Mutating a minibinder against an MmcQ/YjbR family protein

The target is an MmcQ/YjbR family DNA-binding protein from Pseudomonadota: MVAASKGITPHQVEALCGHWPGVTRDIKWGAELVFSVGSKMFVVMPVDGGRIAFKVEDDRFLELTDQPGIIASPYLARARWVSVVEPQRFTAKELSEHIRTAYGLVRARLTKKLQAELGEWPLPKEKHE

The starting binder has 92 residues: NEEEKEDEKEDLAVAAHFMVQDLYKGISVKRSDVAEVIREYLKAEGKSEEAEKLLEEYKDKSNLEVLRAFFKEFLGEDVDEIRKELKKYYPQ

Folding the sequences together gives this model.
């Protein structure tokens, strides 16, 4: 058994994406933790964990929804969102990469002006810079 | 503006899908949160009166029943398709 890295917690998601340019954090609709960029959400999960959902690339949608533990519905498919209903099937690293991709996808559809205001993406490694 | 309203509607429709997923998983969802999503979605379509009529009609029905009606009438989607996918993981 791998001792770490299965699924991803709300705390881990915040640590991952909370500092990315323009990201806002909200708790909406009672109990959904929502991260957004430019007022458009890119990842949503219950505050208590479990399911996690995010926007995906057009060319990855069928690949992802063919995997055990990932679903979509007709509307989610049109919006290119998937829901990972069994996140324990995936490592935190895999889920983190999906969240990073989701942020990039949503940010890329913002206006050119807003994208310029947010700065570069992906970020360079900068904590010691 | 129209672009911001369409983005808001997309996010609200996605939120409604997650509420349905939660309900099928046996996770409790408050009626006030269901009502908020329905009201805000339909407000963005200029259909606030229809939202109030739906919520009143279903005031004594379950959250899943009011969401089923919302999906069918305003999203054109059958929540039973969502259930078919979820039954692989949540046997209720």

The binder's first helix lies across target strands carrying M41, V44, A53 and W81, with the target's W29, K40 and R51 around them. Its second helix also meets target W29, while a later loop and the C-terminal end cover the target's stretch from P68 to Y75 and its V85. All structures and outcomes here are computed predictions, not measurements. Each mutant is compared with the parent sequence, meaning the best design so far.

Q: Binder K25, on the first helix, only grazes target G50 and R51. Does K25I hurt binding?

A: No, it is predicted to help greatly. I25 rests against target R51, and binder F18 gains contacts with target E32, M45 and P46. Isoleucine probably suits the arginine's hydrocarbon stem while removing a repelling positive charge. K25I is carried forward.

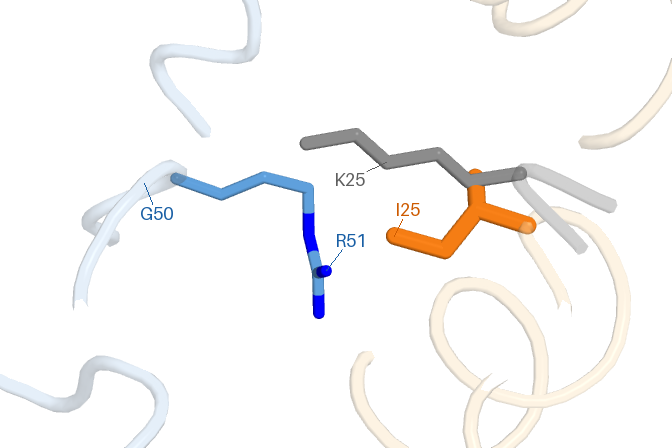
K25I beside target G50 and R51, with the old side chain gray, the new one orange and target residues blue. Only one of the repeated predictions is pictured each time, with dashes for its possible hydrogen bonds; the text goes by what most predictions agree on, which may be fewer bonds.

Q: Binder A13 touches target Y75, E77 hydrogen-bonds to target S73 and the Y75 backbone, and L86 meets target I71 and V85. True or false: A13Q+E77I+L86M changes binding very little.

A: False; predicted binding deteriorates sharply. Q13 gains a bond to the target's Y75 backbone, but I77 cannot make the glutamate's hydrogen bonds, and M86 hardly reaches target I71. Either loss could contribute.

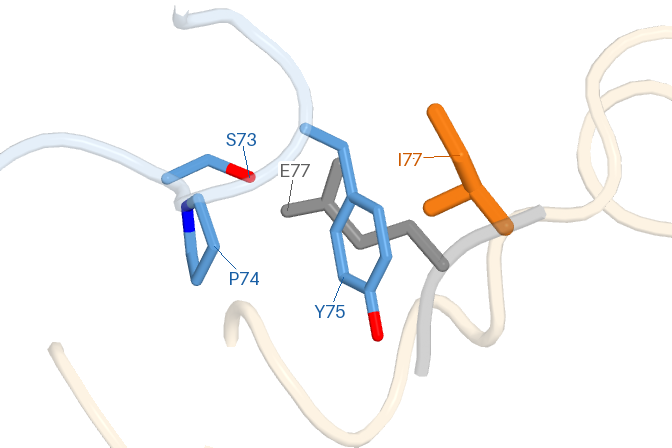
E77I beside target S73, P74 and Y75.

Q: Binder N1, A44 and R83 have no lasting contact with the target. How does N1S+A44V+R83I affect affinity?

A: Predicted affinity increases. The new residues also stay off the target, and binder L75 loses contact with target Y75, so the contacts do not explain the gain. All three mutations join the parent sequence.

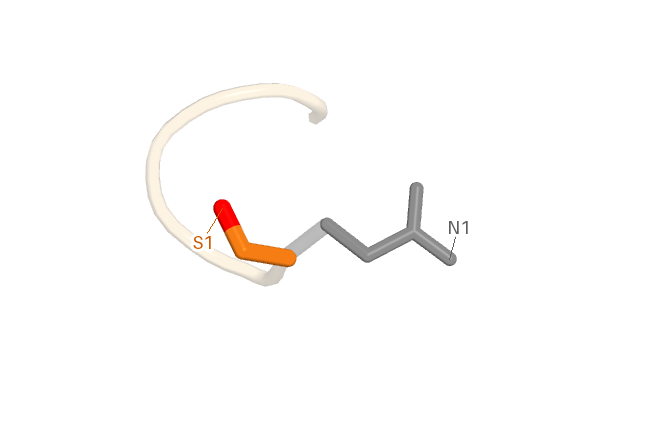
N1S, with no target residue near enough to draw.

Q: On the binder's first helix, V14 touches target M41, L76 and W81, A15 touches target W29, and I25 touches target R51. Would V14T+A15Q+I25R strengthen binding?

A: No, it is expected to weaken considerably. Q15 hydrogen-bonds to target W29, but T14 loses target L76, and R25 brings a positive charge beside target R51. Repulsion and added polarity in a hydrophobic patch are both plausible costs.

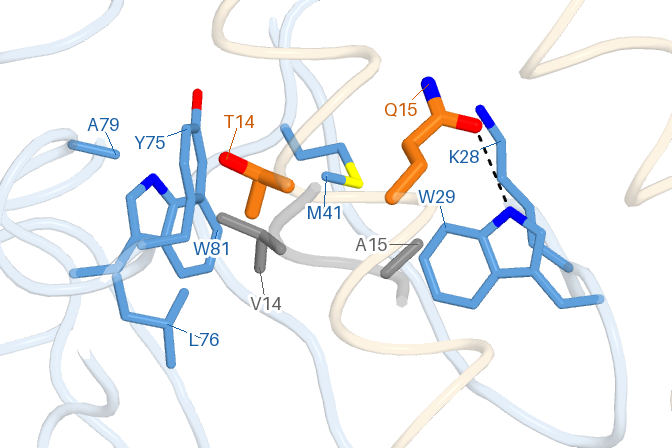
V14T+A15Q among target K28, W29, M41, Y75, L76, A79 and W81.

Q: Binder D11 hydrogen-bonds to the target's M41 backbone, E77 bonds to target S73 and Y75, and E85 touches target I71. Should D11T+E77M+E85D bind worse than the parent sequence?

A: Yes, much worse, by prediction. T11 and M77 still touch the target but lose those hydrogen bonds, which likely matters. D85 keeps the contact with target I71.

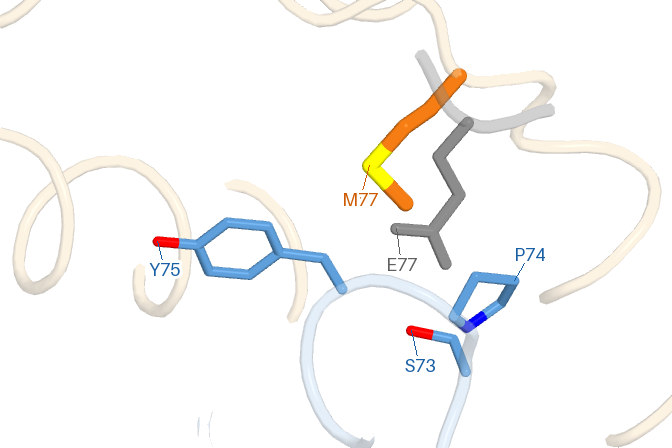
E77M beside target S73, P74 and Y75.

Q: Binder F18 sits among target E32, V44, M45, P46, R51 and A53. Does F18L hurt binding?

A: Yes, it hurts modelled binding. L18 keeps target V44, R51 and A53 but no longer reaches the others. The smaller leucine appears to cover this broad site less well than an aromatic ring.

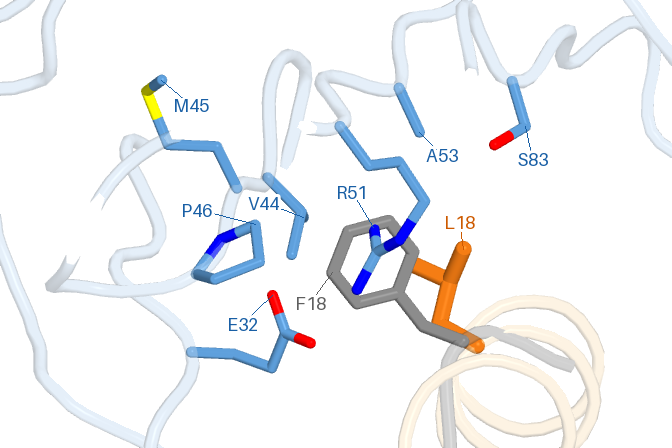
F18L among target E32, V44, M45, P46, R51 and A53.

Q: Binder E10 forms a salt bridge with target K55, bonds to target W81 and touches target A79. Binder E77 bonds to target S73 and Y75, and E85 meets target I71. True or false: E10T+E77D+E85D makes little difference to binding.

A: False; predicted binding improves. T10 keeps only target A79, D77 preserves the hydrogen bonds, and D85 stays on target I71. Binder Y41, L75 and D77 now nestle against target Y75, with Y41 adding a hydrogen bond. A closer fit around that tyrosine may explain the gain, though no single mutation can be credited. All three are kept.

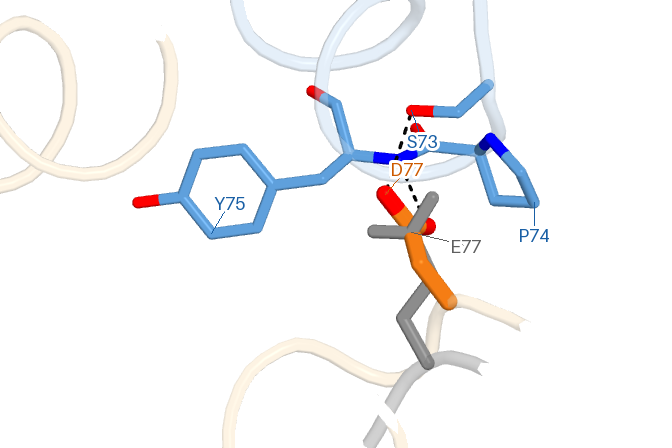
E77D beside target S73, P74 and Y75.

Q: Binder A13 and A15 touch target Y75 and W29 respectively, while F18 covers target V44, M45, P46, R51 and A53. What does A13G+A15L+F18L do to affinity?

A: Computed affinity falls steeply. L15 adds target M41 and V44, but L18 loses target M45 and P46, and G13 scarcely meets target Y75, which binder Y41 also leaves. Glycine may additionally loosen the helix.

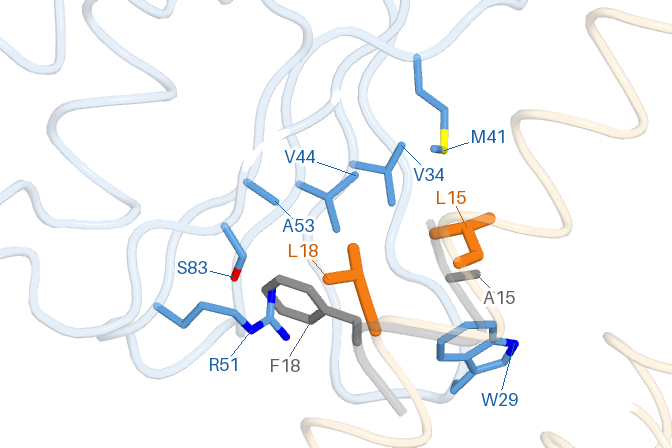
A15L+F18L near target W29, M41, V44, R51 and A53.

Q: Binder Q21 hydrogen-bonds to target R51 and S83, G76 brushes target P74, and L86 touches target I71 and V85. If the binder carried Q21L+G76A+L86Y, would it bind more strongly?

A: No, predicted binding is far weaker. L21 still touches target R51 but loses the hydrogen bonds, A76 has no stable contact, and Y86 keeps the leucine's partners. The missing bonds may be responsible, along with binder F18 slipping off target M45 and P46.

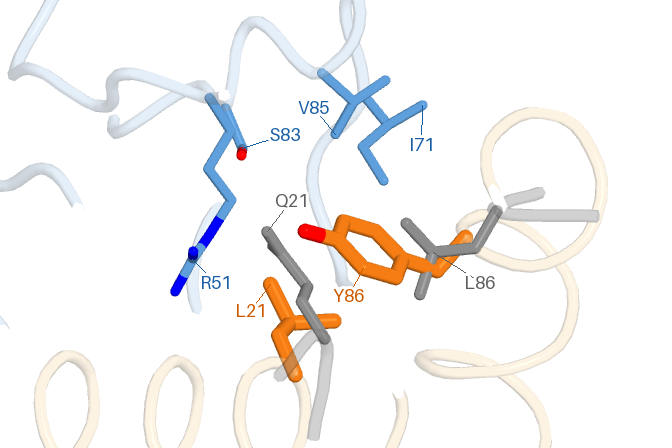
Q21L+L86Y near target R51, I71, S83 and V85.

Q: Binder E4 has no regular target partner, D22 forms a salt bridge with target R51, and Y90 hydrogen-bonds to the target's V85 backbone. Should we expect E4D+D22P+Y90F to bind worse?

A: Yes, it is modelled as much worse. D4 gains a salt bridge with target K40, but P22 loses its own, and F90 lacks the hydroxyl for the backbone bond. Proline may also distort the first helix.

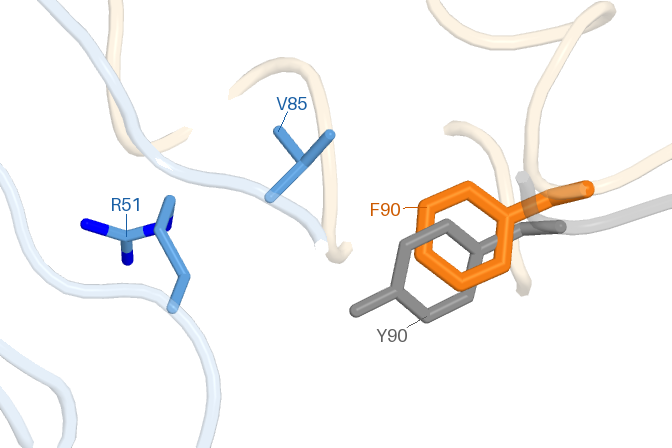
Y90F beside target R51 and V85.

Q: Binder D7 forms salt bridges with target K40 and R109, F18 covers the patch around target V44, and Y41 bonds to target Y75. Does D7T+F18L+Y41G hurt binding?

A: Yes, predicted binding suffers badly. T7 touches target K40 without the salt bridges, L18 loses target M45 and P46, and G41 loses target Y75. The cost is probably spread over these sites.

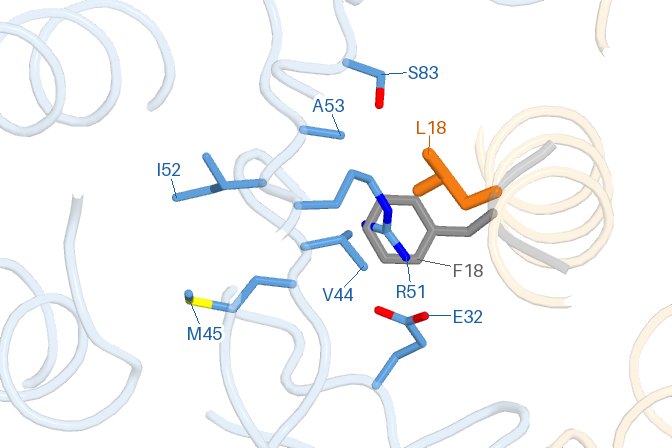
F18L among target E32, V44, M45, R51 and A53.

Q: Binder D11 hydrogen-bonds to target M41, Q21 to target R51 and S83, and D77 to target S73 and Y75. True or false: D11E+Q21F+D77E leaves binding about the same.

A: False; computed binding deteriorates. Both glutamates preserve their hydrogen bonds, whereas F21 lies against target R51 and V85 without any. That casts suspicion on Q21F, although the longer acids could contribute.

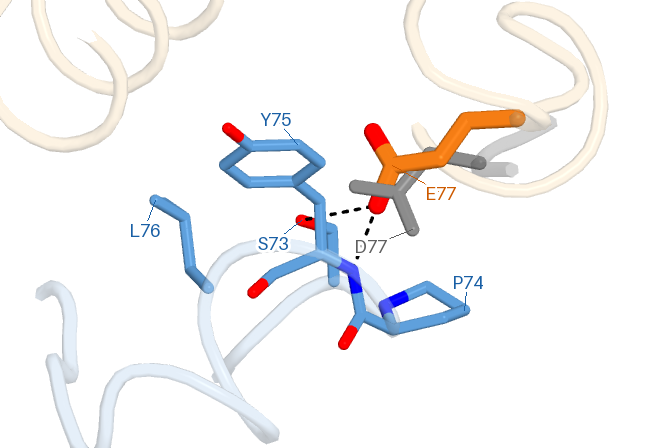
D77E beside target S73, P74, Y75 and L76.

Q: Binder D11 rests on target M41 and hydrogen-bonds to its backbone. What is the effect of D11I on affinity?

A: Predicted affinity drops greatly. I11 touches target K40 and M41, but the hydrogen bond is gone. Binder D7 also loses its salt bridge to target K40, and F18 loses target M45 and P46. The backbone bond may help seat the whole helix, a job a hydrophobic side chain seems unable to take over.

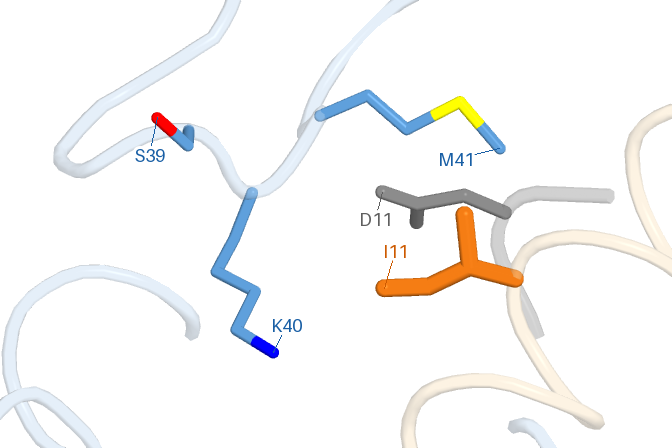
D11I beside target S39, K40 and M41.

Q: Binder K9 grazes target Y75, D22 pairs with target R51 near target E32, and V37 touches target W29. Would K9R+D22E+V37I make binding stronger?

A: No, it is predicted to become much weaker. The new residues keep the same partners, but E22 now presses against the negatively charged target E32, which may be unfavorable. Binder Y41 also loses target Y75, and D77 its bond to target S73, for no evident reason.

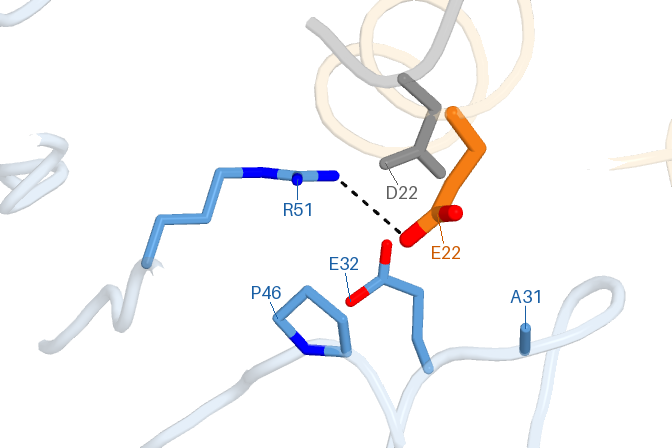
D22E beside target A31, E32, P46 and R51.

Q: Binder F18 occupies the patch around target V44, D77 bonds to target S73 and Y75, and Y90 bonds to target V85. Should F18Y+D77S+Y90V bind worse than the parent sequence?

A: Yes, far worse in the prediction. Y18 keeps the ring's contacts and adds a bond to the target's R51 backbone. However, the shorter S77 and V90 lose their hydrogen bonds and nearly all contact, a likelier source of the decline.

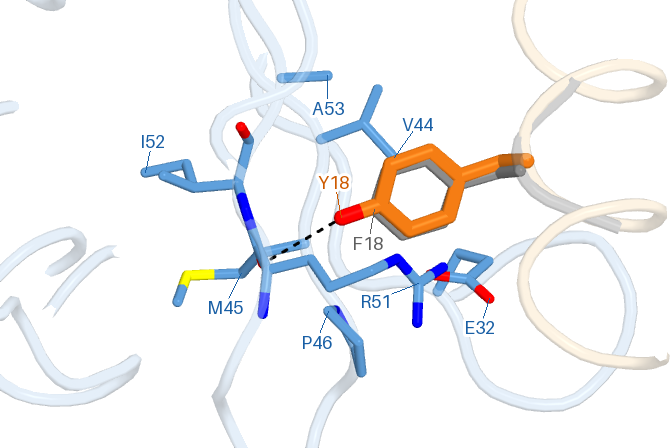
F18Y among target E32, V44, M45, P46, R51 and A53.

Q: Binder A13 touches target Y75, F18 spans target V44, M45, P46, R51 and A53, and V37 meets target W29. Does A13W+F18V+V37M hurt binding?

A: Yes, the predicted loss is large. W13 adds target R78, but V18 touches only target W29, E32 and V44, and M37 leaves target W29. Valine is probably too small to replace the ring, though its effect is not isolated.

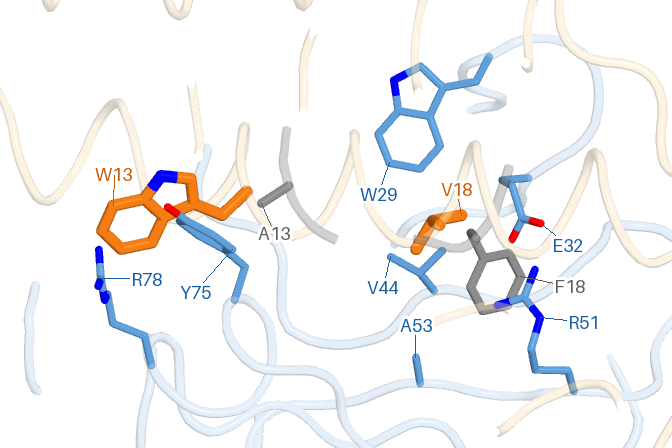
A13W+F18V near target W29, E32, V44, Y75 and R78.

Q: Binder T10 touches target A79, F18 lies over target V44 and its neighbors, and D77 bonds to target S73 and Y75. True or false: T10E+F18L+D77E hardly changes binding.

A: False; modelled binding deteriorates severely. E10 touches target A79 without recovering its earlier salt bridge, L18 loses target M45 and P46, and E77 loses the hydrogen bonds. Glutamate makes those bonds in other mutants, so its fit apparently depends on its surroundings.

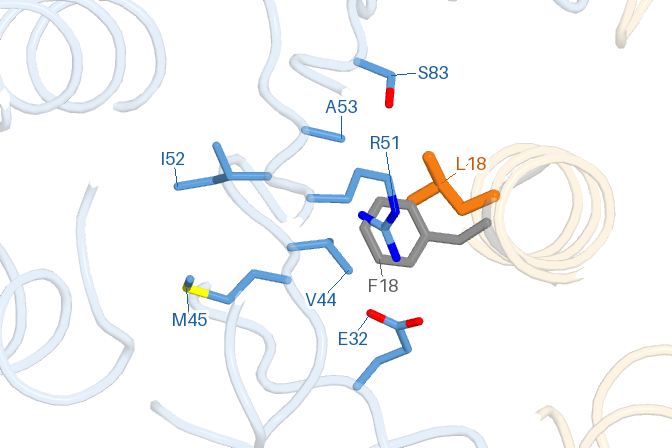
F18L among target E32, V44, M45, R51, I52 and A53.

The best design carries N1S+E10T+K25I+A44V+E77D+R83I+E85D and is predicted to bind far better than the start, with a confidently modelled interface. Its sequence is: SEEEKEDEKTDLAVAAHFMVQDLYIGISVKRSDVAEVIREYLKVEGKSEEAEKLLEEYKDKSNLEVLRAFFKEFLGDDVDEIIKDLKKYYPQ

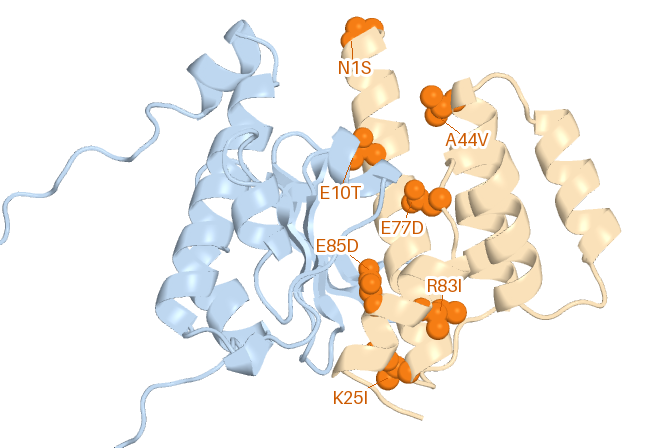
The final complex, with the target pale blue, the binder pale orange and side chains that differ from the start as orange spheres.

Against this target, the predictions favor a first helix that mixes hydrophobic packing with well-placed polar groups. Single mutations give the clearest evidence: isoleucine over lysine at binder position 25 beside target R51, phenylalanine over leucine at 18 on the target's strands, and aspartate over isoleucine at 11 for the target's M41 backbone.

Combined mutations suggest the rest less firmly. They favor binder acids D7 and D22 facing target K40 and R51, small nonpolar residues at binder positions 13 to 15, and binder Q21 bonding to target R51 and S83. Around target S73 and Y75, they favor the hydrogen bonds of binder D77 and Y41, and at target V85, the packing of binder L86 and the hydroxyl of Y90.

The predictions argue against a positive charge next to target R51, a smaller side chain at binder position 18, glycine or proline at the first-helix sites tried, and trading hydrogen-bonding side chains for hydrophobic ones. Even conservative mutations, taken together, can cost a great deal of predicted affinity.